The target was the UPF0102 protein NIES2135_38120 from Cyanobacteriota.

Target sequence: MLKENCFKIVPVDQQNSTSEIGTSGENFVADWLQTQGATILARNWTCRSGELDLVAQTQDQVVAFVEVKTRSRGNWDNHGALAITAAKQRKIITAAQLFLLKHPHLAHLACRFDVALVRKRGNPRTSPHLTKNQFVLQDYICDAFF

Starting binder: PPPRIEVDLDGTTLADLDALPDDYDPDEPVDGEFTYTKDGRSVTLPLYVMILFYKAGQLERILDFYARMAEYRLARQ

Backbone model:
């Protein structure tokens, strides 16, 4: 079910990522978010209690804390979104609160916790016909947990 | 979805935070959790997180965060 103020879910028909030089699934999702009009506020932000893969501000002025899950094989399904344990969710929520404490100009904005499901299909080292790593955005689940 | 949470502030709880040094180093290990309770609601966070919010004078933002998230999610259903 799509939520209001969510990014438009675009079917991924592109096989090649334009992420920098064989970078992680997180960088692929960051690039994708930017094509959706979002500004990337932080990458791999870490505190003692946890980490935030990506923090983005949408054009609609929502702060999205995005957990990126990358797999090299198989498809994501509903189980991908459900694989985030309650303990992991609490760590992400705690880290988000610390992030907002350290960025007070964002503290009044609405927040949400999203999940990006990414599949890595190949890289030039193991698939010689490829010039870059291949990522596919399998799904982007807005407001996936809280 | 989690229920709406009202956080009770216990005066004894705030006194415990007041006992911490003004120069608290967040890199020092402080184990445990701290529970806010106000108006029948409870919010539990790691103790070091609660200390950082308290020392920054931003303790009420923890309450505001959960209230805003609860309202945001209800508006989306």
């Amino acid at each position: 079910m799509l939520k209001e103020n969510c990014f438009k879910i675009v079917p991924v028909d592109q096989q090649n990522s334009t992420s920098e030089i064989g970078t992680s699934g997180e960088n692929f999702v960051a690039d994708w978010l930017q094509t959706q009009g979002a500004t990337i506020l932080a990458r791999n932000w870490t505190c003692r209690s946890g980490e935030l893969d990506l923090v983005a501000q949408t054009q609609d002025q929502v702060v999205a804390f995005v957990e990126v899950k990358t797999r090299s094989r198989g498809n994501w399904d509903n189980h991908g979104a459900l694989a985030i344990t309650a303990a992991k969710q609490r760590k992400i929520i705690t880290a988000a609160q610390l992030f907002l404490l350290k960025h007070p100009h964002l503290a009044h904005l609405a927040c949400r916790f999203d999940v990006a499901l990414v599949r890595k299909r190949g890289n030039p080292r193991t698939s010689p016909h490829l010039t870059k790593n291949q990522f596919v955005l399998q799904d982007y689940i807005c407001d996936a947990f809280f | 979805p989690p229920p709406r949470i009202e956080v009770d502030l216990d005066g004894t709880t705030l006194a415990d935070l007041d006992a911490l040094p003004d120069d608290y180093d967040p890199d020092e290990p402080v184990d445990g959790e701290f529970t806010y309770t106000k108006d029948g609601r409870s919010v539990t966070l790691p103790l070091y997180v609660m200390i950082l919010f308290y020392k920054a004078g931003q303790l009420e933002r923890i309450l505001d965060f959960y209230a805003r998230m609860a309202e945001y999610r209800l508006a989306r259903q």

All structures and changes in binding described here were computed by a model assessing predicted interfaces, and none was measured.

## Mutant 1: Phe65 and Arg68

The replacements p.Phe65Ile and p.Arg68Val, both in the binder's third helix, were predicted to destabilize the complex. Phe65 had rested against target Gln97, Leu100, Cys111, Phe113 and Phe146, while Arg68 hydrogen-bonded to the backbone of target Ala107. The mutant could not be placed reliably, so poorer filling of that mostly hydrophobic patch and loss of the bond were only possible explanations.

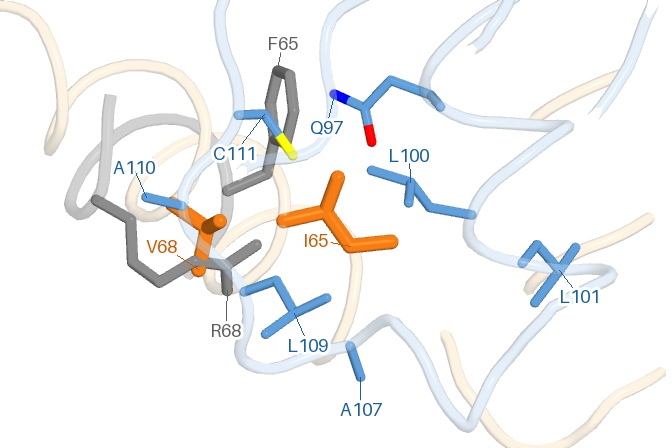
Binder p.Phe65Ile and p.Arg68Val near target Gln97, Leu100, Ala107 and Cys111, with old side chains gray, new ones orange and target residues blue. Each close-up shows one of several predicted models, with close polar atoms joined by dashes; a bond that most other predictions lack is treated as absent in the text.

## Mutant 2: Tyr72 and Arg76

Further along that helix, p.Tyr72Leu with p.Arg76Ser was predicted to destabilize the complex. Tyr72 had lain against target Ala110 and Arg112, and Arg76 had hydrogen-bonded to the backbone of target Glu4. Shorter side chains may have lacked the reach, although no dependable binding geometry emerged to show it.

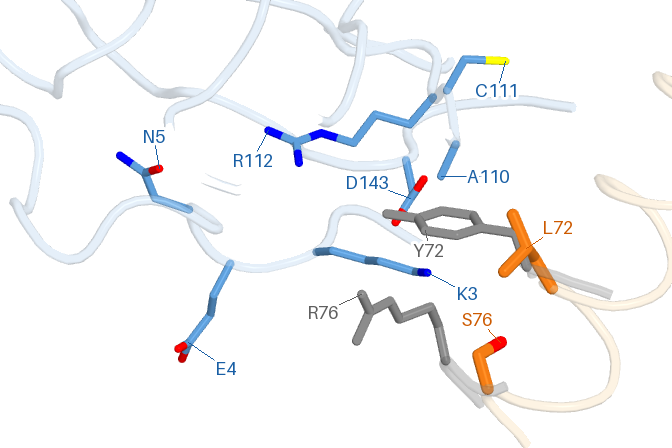
Binder p.Tyr72Leu and p.Arg76Ser with target Glu4, Ala110, Arg112 and Asp143.

## Mutant 3: Phe65 and Tyr72

Destabilization was predicted for p.Phe65Leu combined with p.Tyr72Arg. This removed the aromatic rings facing target Phe113 and Arg112, respectively, and left the binder's position uncertain. Leucine offers less surface than phenylalanine, and the new arginine may have been repelled by target Arg112.

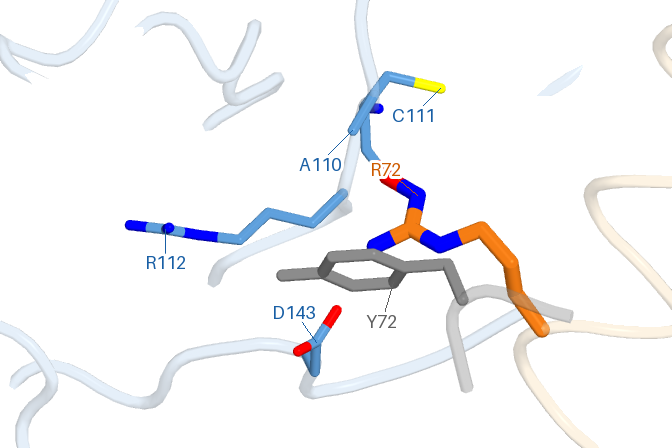
Binder p.Tyr72Arg beside target Ala110, Arg112 and Asp143.

## Mutant 4: Val49

On its own, p.Val49His in the binder's third strand was predicted to destabilize the complex. Valine had nestled against target Thr94 and Leu98, where a larger, more polar ring plausibly fitted poorly. The histidine's contacts could not be assigned with confidence, and the starting binder remained the current lead.

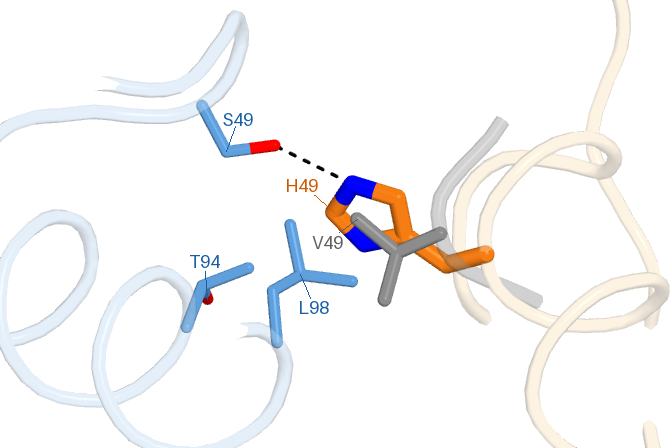
Binder p.Val49His near target Ser49, Thr94 and Leu98.

## Mutant 5: Met50

One residue along, p.Met50Pro was predicted to stabilize the complex, and this mutant became the current lead. Methionine had made no consistent target contact, and proline only grazed target Thr94 and Gln97, but the binder shifted. Its Asp27 now lay against target Arg48, while its Glu28 formed a salt bridge and its Pro29 a backbone hydrogen bond with target Arg90. In exchange, binder Glu28 and Tyr48 lost contacts with target Arg48, and binder Pro46 left target Thr94. Because proline restricts the backbone, the benefit probably came through strand shape and repositioning.

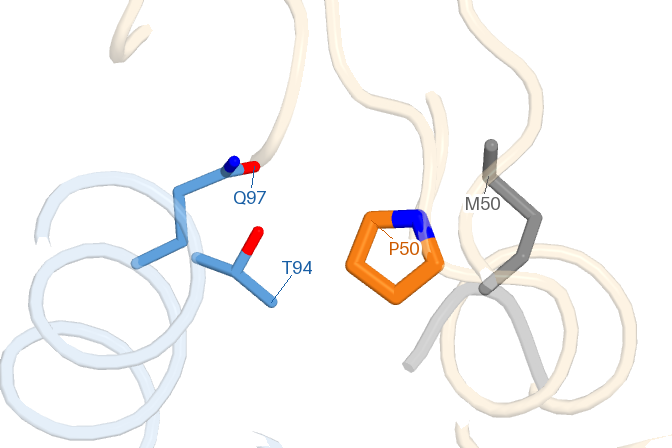
Binder p.Met50Pro near target Thr94 and Gln97.

## Mutant 6: Asp27 and Pro46

Together, p.Asp27Asn and p.Pro46Asp were predicted to destabilize the complex. In the current lead, loop residue Asp27 formed a salt bridge with target Arg48, and Pro46 leaned on target Phe146. Neutral Asn27 merely brushed target Arg48 and Ser49, and Asp46, a charged group ill suited to an aromatic face, hardly met Phe146. New contacts between binder Tyr66 and target Gln97 apparently did not compensate.

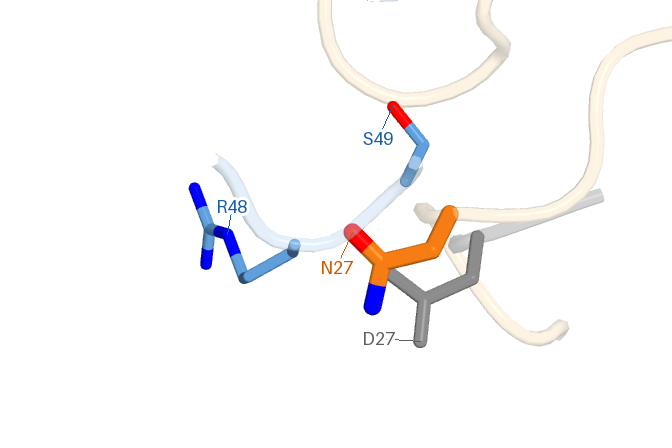
Binder p.Asp27Asn beside target Arg48 and Ser49.

## Mutant 7: Arg73

The third-helix replacement p.Arg73Lys was predicted to stabilize the complex and was carried forward. Arginine had hydrogen-bonded to the backbones of target Phe145 and Phe146. Lysine kept the Phe146 bond and added a salt bridge to target Asp143, suggesting that its compact charged tip suited this spot better. Elsewhere, binder Asp25 gained a salt bridge with target Arg48.

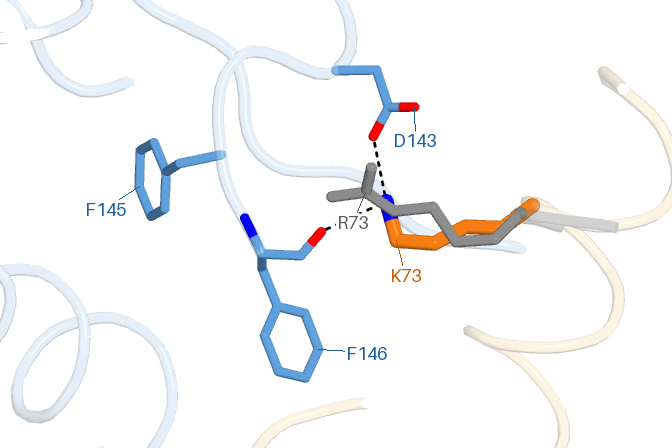
Binder p.Arg73Lys with target Asp143, Phe145 and Phe146.

## Mutant 8: Tyr48 and Phe65

Pairing p.Tyr48Trp with p.Phe65Ile was predicted to destabilize the complex severely. Tyr48 had packed against target Arg90 and Ile93, with a backbone hydrogen bond to target Gln97, while Phe65 covered the adjoining patch around target Ile93, Leu100 and Phe113. No trustworthy arrangement was found for the mutant. Crowding at one position, a cavity at the other, or both could have been responsible.

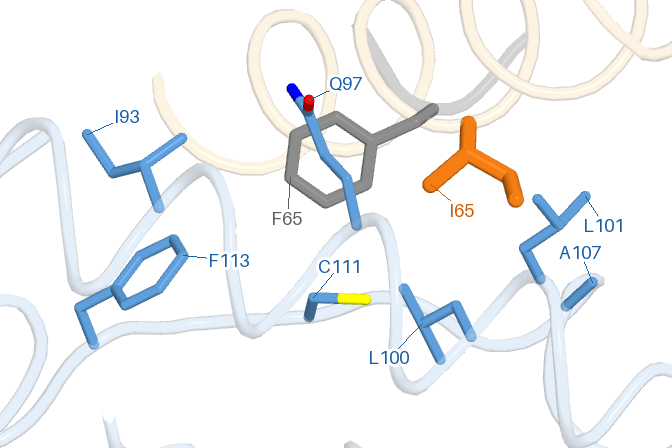
Binder p.Phe65Ile among target Ile93, Gln97, Leu100, Cys111 and Phe113.

## Mutant 9: Arg68

With p.Arg68Lys, predicted stability was essentially unchanged, and the current lead stayed. Lysine still lay against target Ala107 and His108 but lacked arginine's hydrogen bond to the Ala107 backbone and its contact with target Leu109. Those interactions therefore seemed to add little.

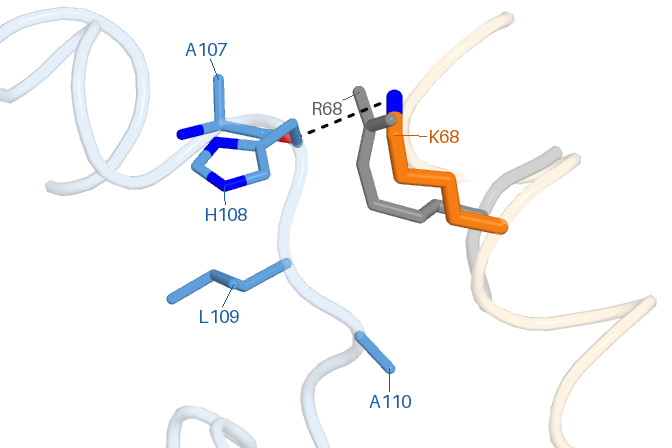
Binder p.Arg68Lys along target Ala107, His108 and Leu109.

## Mutant 10: Pro46 and Tyr48

In the third strand, p.Pro46Val and p.Tyr48Asp were predicted to destabilize the complex greatly. Val46 lost touch with target Phe146. Asp48 formed a salt bridge with target Arg90 but gave up tyrosine's contacts with target Ile93 and Gln97. Binder Glu28 and Pro29 also lost their bonds to Arg90, and binder Asp25 its bridge to target Arg48, so the new charge pair looked like a poor trade.

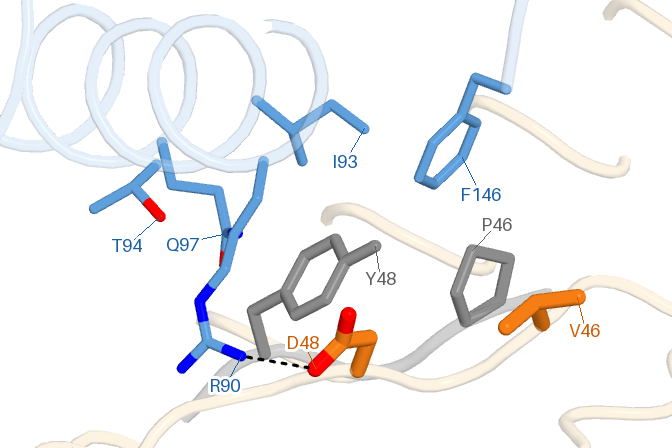
Binder p.Tyr48Asp and p.Pro46Val with target Arg90, Ile93, Gln97 and Phe146.

## Mutant 11: Asp27 and Arg61

The mutant carrying p.Asp27Asn and p.Arg61Ile was predicted to destabilize the complex. Asn27 touched target Arg48 and hydrogen-bonded to target Ser49, but the salt bridges from binder positions 25 and 27 to Arg48 disappeared. Ile61 scarcely reached target Leu101, against which the longer arginine had rested. Either replacement could have caused the decline.

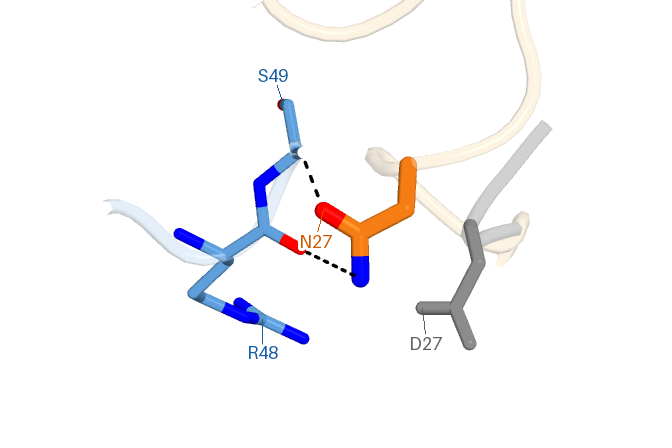
Binder p.Asp27Asn next to target Arg48 and Ser49.

## Mutant 12: Arg61 and Met69

For p.Arg61Val with p.Met69Phe, the prediction was a destabilized complex. Val61 still met target Leu101, and Phe69 kept methionine's contacts with target Cys111, Phe113 and Phe146 while adding the target's own Phe65 and Arg112. These local contacts did not explain the result. The cost may have arisen further away, where binder Asp25, Glu28 and Pro29 lost their bonds to target Arg48 and Arg90.

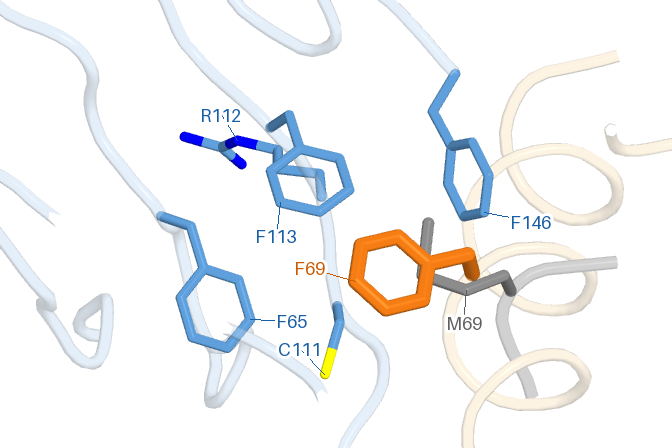
Binder p.Met69Phe among target Phe65, Cys111, Arg112, Phe113 and Phe146.

## Mutant 13: Asp27

The loop replacement p.Asp27Tyr was predicted to leave stability about the same and was not kept. The salt bridge to target Arg48 gave way to tyrosine packing against that residue. Aromatic rings often pair well with arginine, which may have offset the lost charge.

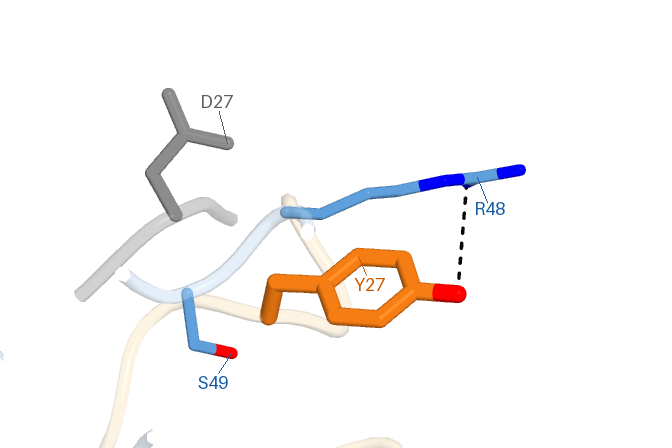
Binder p.Asp27Tyr near target Arg48 and Ser49, with the old binder superimposed on the new pose.

## Mutant 14: Asp25 and Tyr48

Introducing p.Asp25Gln and p.Tyr48Glu was predicted to destabilize the complex sharply. The first removed a charge paired with target Arg48, and the second removed the ring lying on target Arg90 and Ile93. The modelled placement was too uncertain to interpret, but as in mutant 10, an acid at position 48 was probably a poor cover for hydrophobic Ile93.

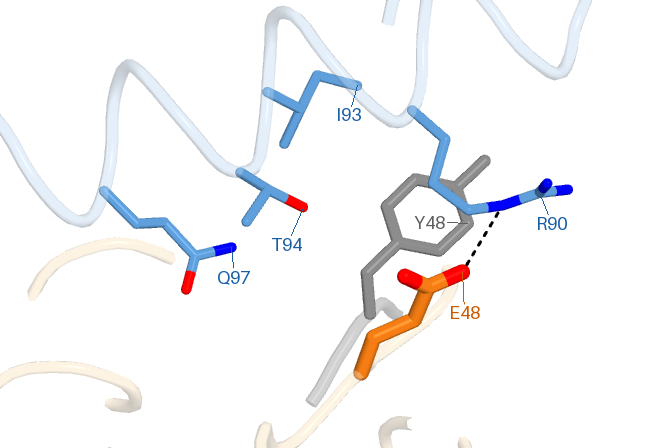
Binder p.Tyr48Glu near target Arg90, Ile93 and Gln97.

## Mutant 15: Pro26

The replacement p.Pro26Asp was predicted to be roughly neutral, leaving the current lead in place. Proline had only skimmed target Arg48, and aspartate found no lasting partner, consistent with a loop position on the fringe of the interface.

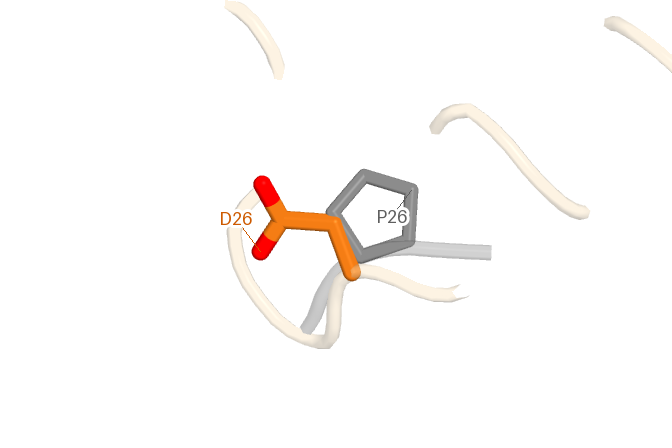
Binder p.Pro26Asp, with no target residue close enough to draw.

## Mutant 16: Pro46

Tested alone, p.Pro46Val was predicted to destabilize the complex. Its contact with target Phe146 vanished, as did the bonds from binder Asp25, Glu28 and Pro29 to target Arg48 and Arg90. Fresh packing elsewhere, including binder Tyr48 against Phe146, was evidently insufficient. The penalty was smaller than in mutant 10, implying that p.Tyr48Asp had done additional harm there.

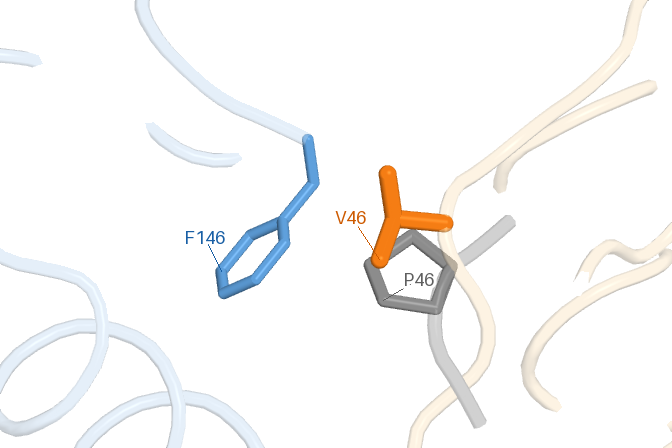
Binder p.Pro46Val beside target Phe146.

## Mutant 17: Pro29 and Met69

The combination of p.Pro29Val and p.Met69Trp was predicted to stabilize the complex, and both were kept. Val29, in the second strand, preserved proline's packing and backbone hydrogen bond with target Arg90. Trp69 retained target Cys111 and Phe113 and exchanged target Phe146 for Ile93 and Phe145. Nearby, binder Phe65 reached target Ala96, and binder Tyr72 gained a hydrogen bond to target Arg112 and contact with target Asp143. The salt bridges from binder Asp25 and Glu28 were lost, along with binder Tyr66's contact with Phe146. The broad indole may have filled the hydrophobic patch better, but neither replacement was tested alone.

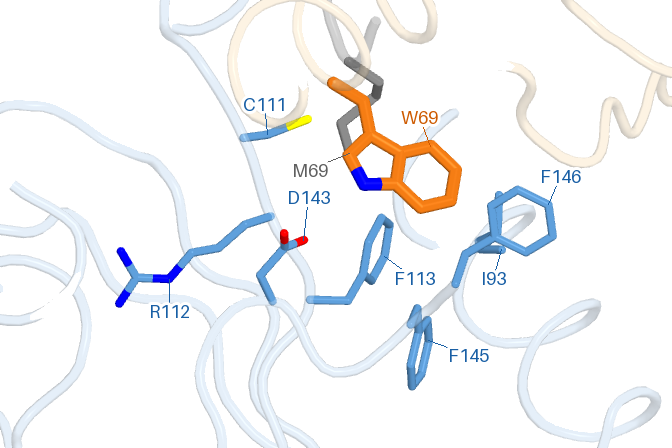
Binder p.Met69Trp among target Ile93, Cys111, Phe113, Phe145 and Phe146.

## What the predictions favored

Mutant 17 was the best design overall. It carried p.Pro29Val, p.Met50Pro, p.Met69Trp and p.Arg73Lys, and was predicted, with a confidently modelled interface, to form a far more stable complex than the starting binder.

Final binder: PPPRIEVDLDGTTLADLDALPDDYDPDEVVDGEFTYTKDGRSVTLPLYVPILFYKAGQLERILDFYARWAEYKLARQ

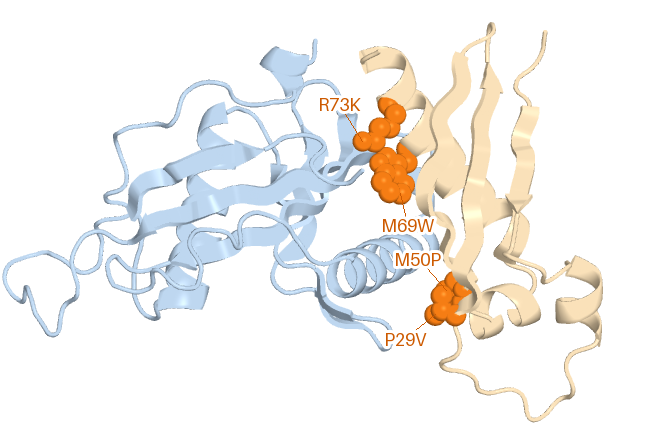
The final complex, with the target pale blue, the binder pale orange and side chains that differ from the start shown as orange spheres.

The predictions favored an aromatic face on the binder's third helix. Phe65 and Trp69 covered the hydrophobic patch around target Ile93, Cys111 and Phe113, and Tyr72 lay against target Ala110 and Arg112. Beside them, Lys73 and Arg76 supplied positive charge for target Asp143, with lysine preferred to arginine at position 73. Either served at position 68.

In the binder's third strand, the favored residues were Pro46 against target Phe146, Tyr48 across target Arg90 and Ile93, and Pro50, which probably acted through backbone shape. At the edges, binder Phe53, Gln58 and Arg61 met target Leu101, while binder Val29 and Asp31 held target Arg90. Target Arg48 accepted either aspartate or tyrosine at binder position 27.

The predictions argued most directly against valine at binder position 46, an acid at 48 and, in the starting pose, histidine at 49. Every mutant that removed the ring at 65 or 72, or shortened Arg61, also fared worse, although each carried a second replacement that may have shared the blame.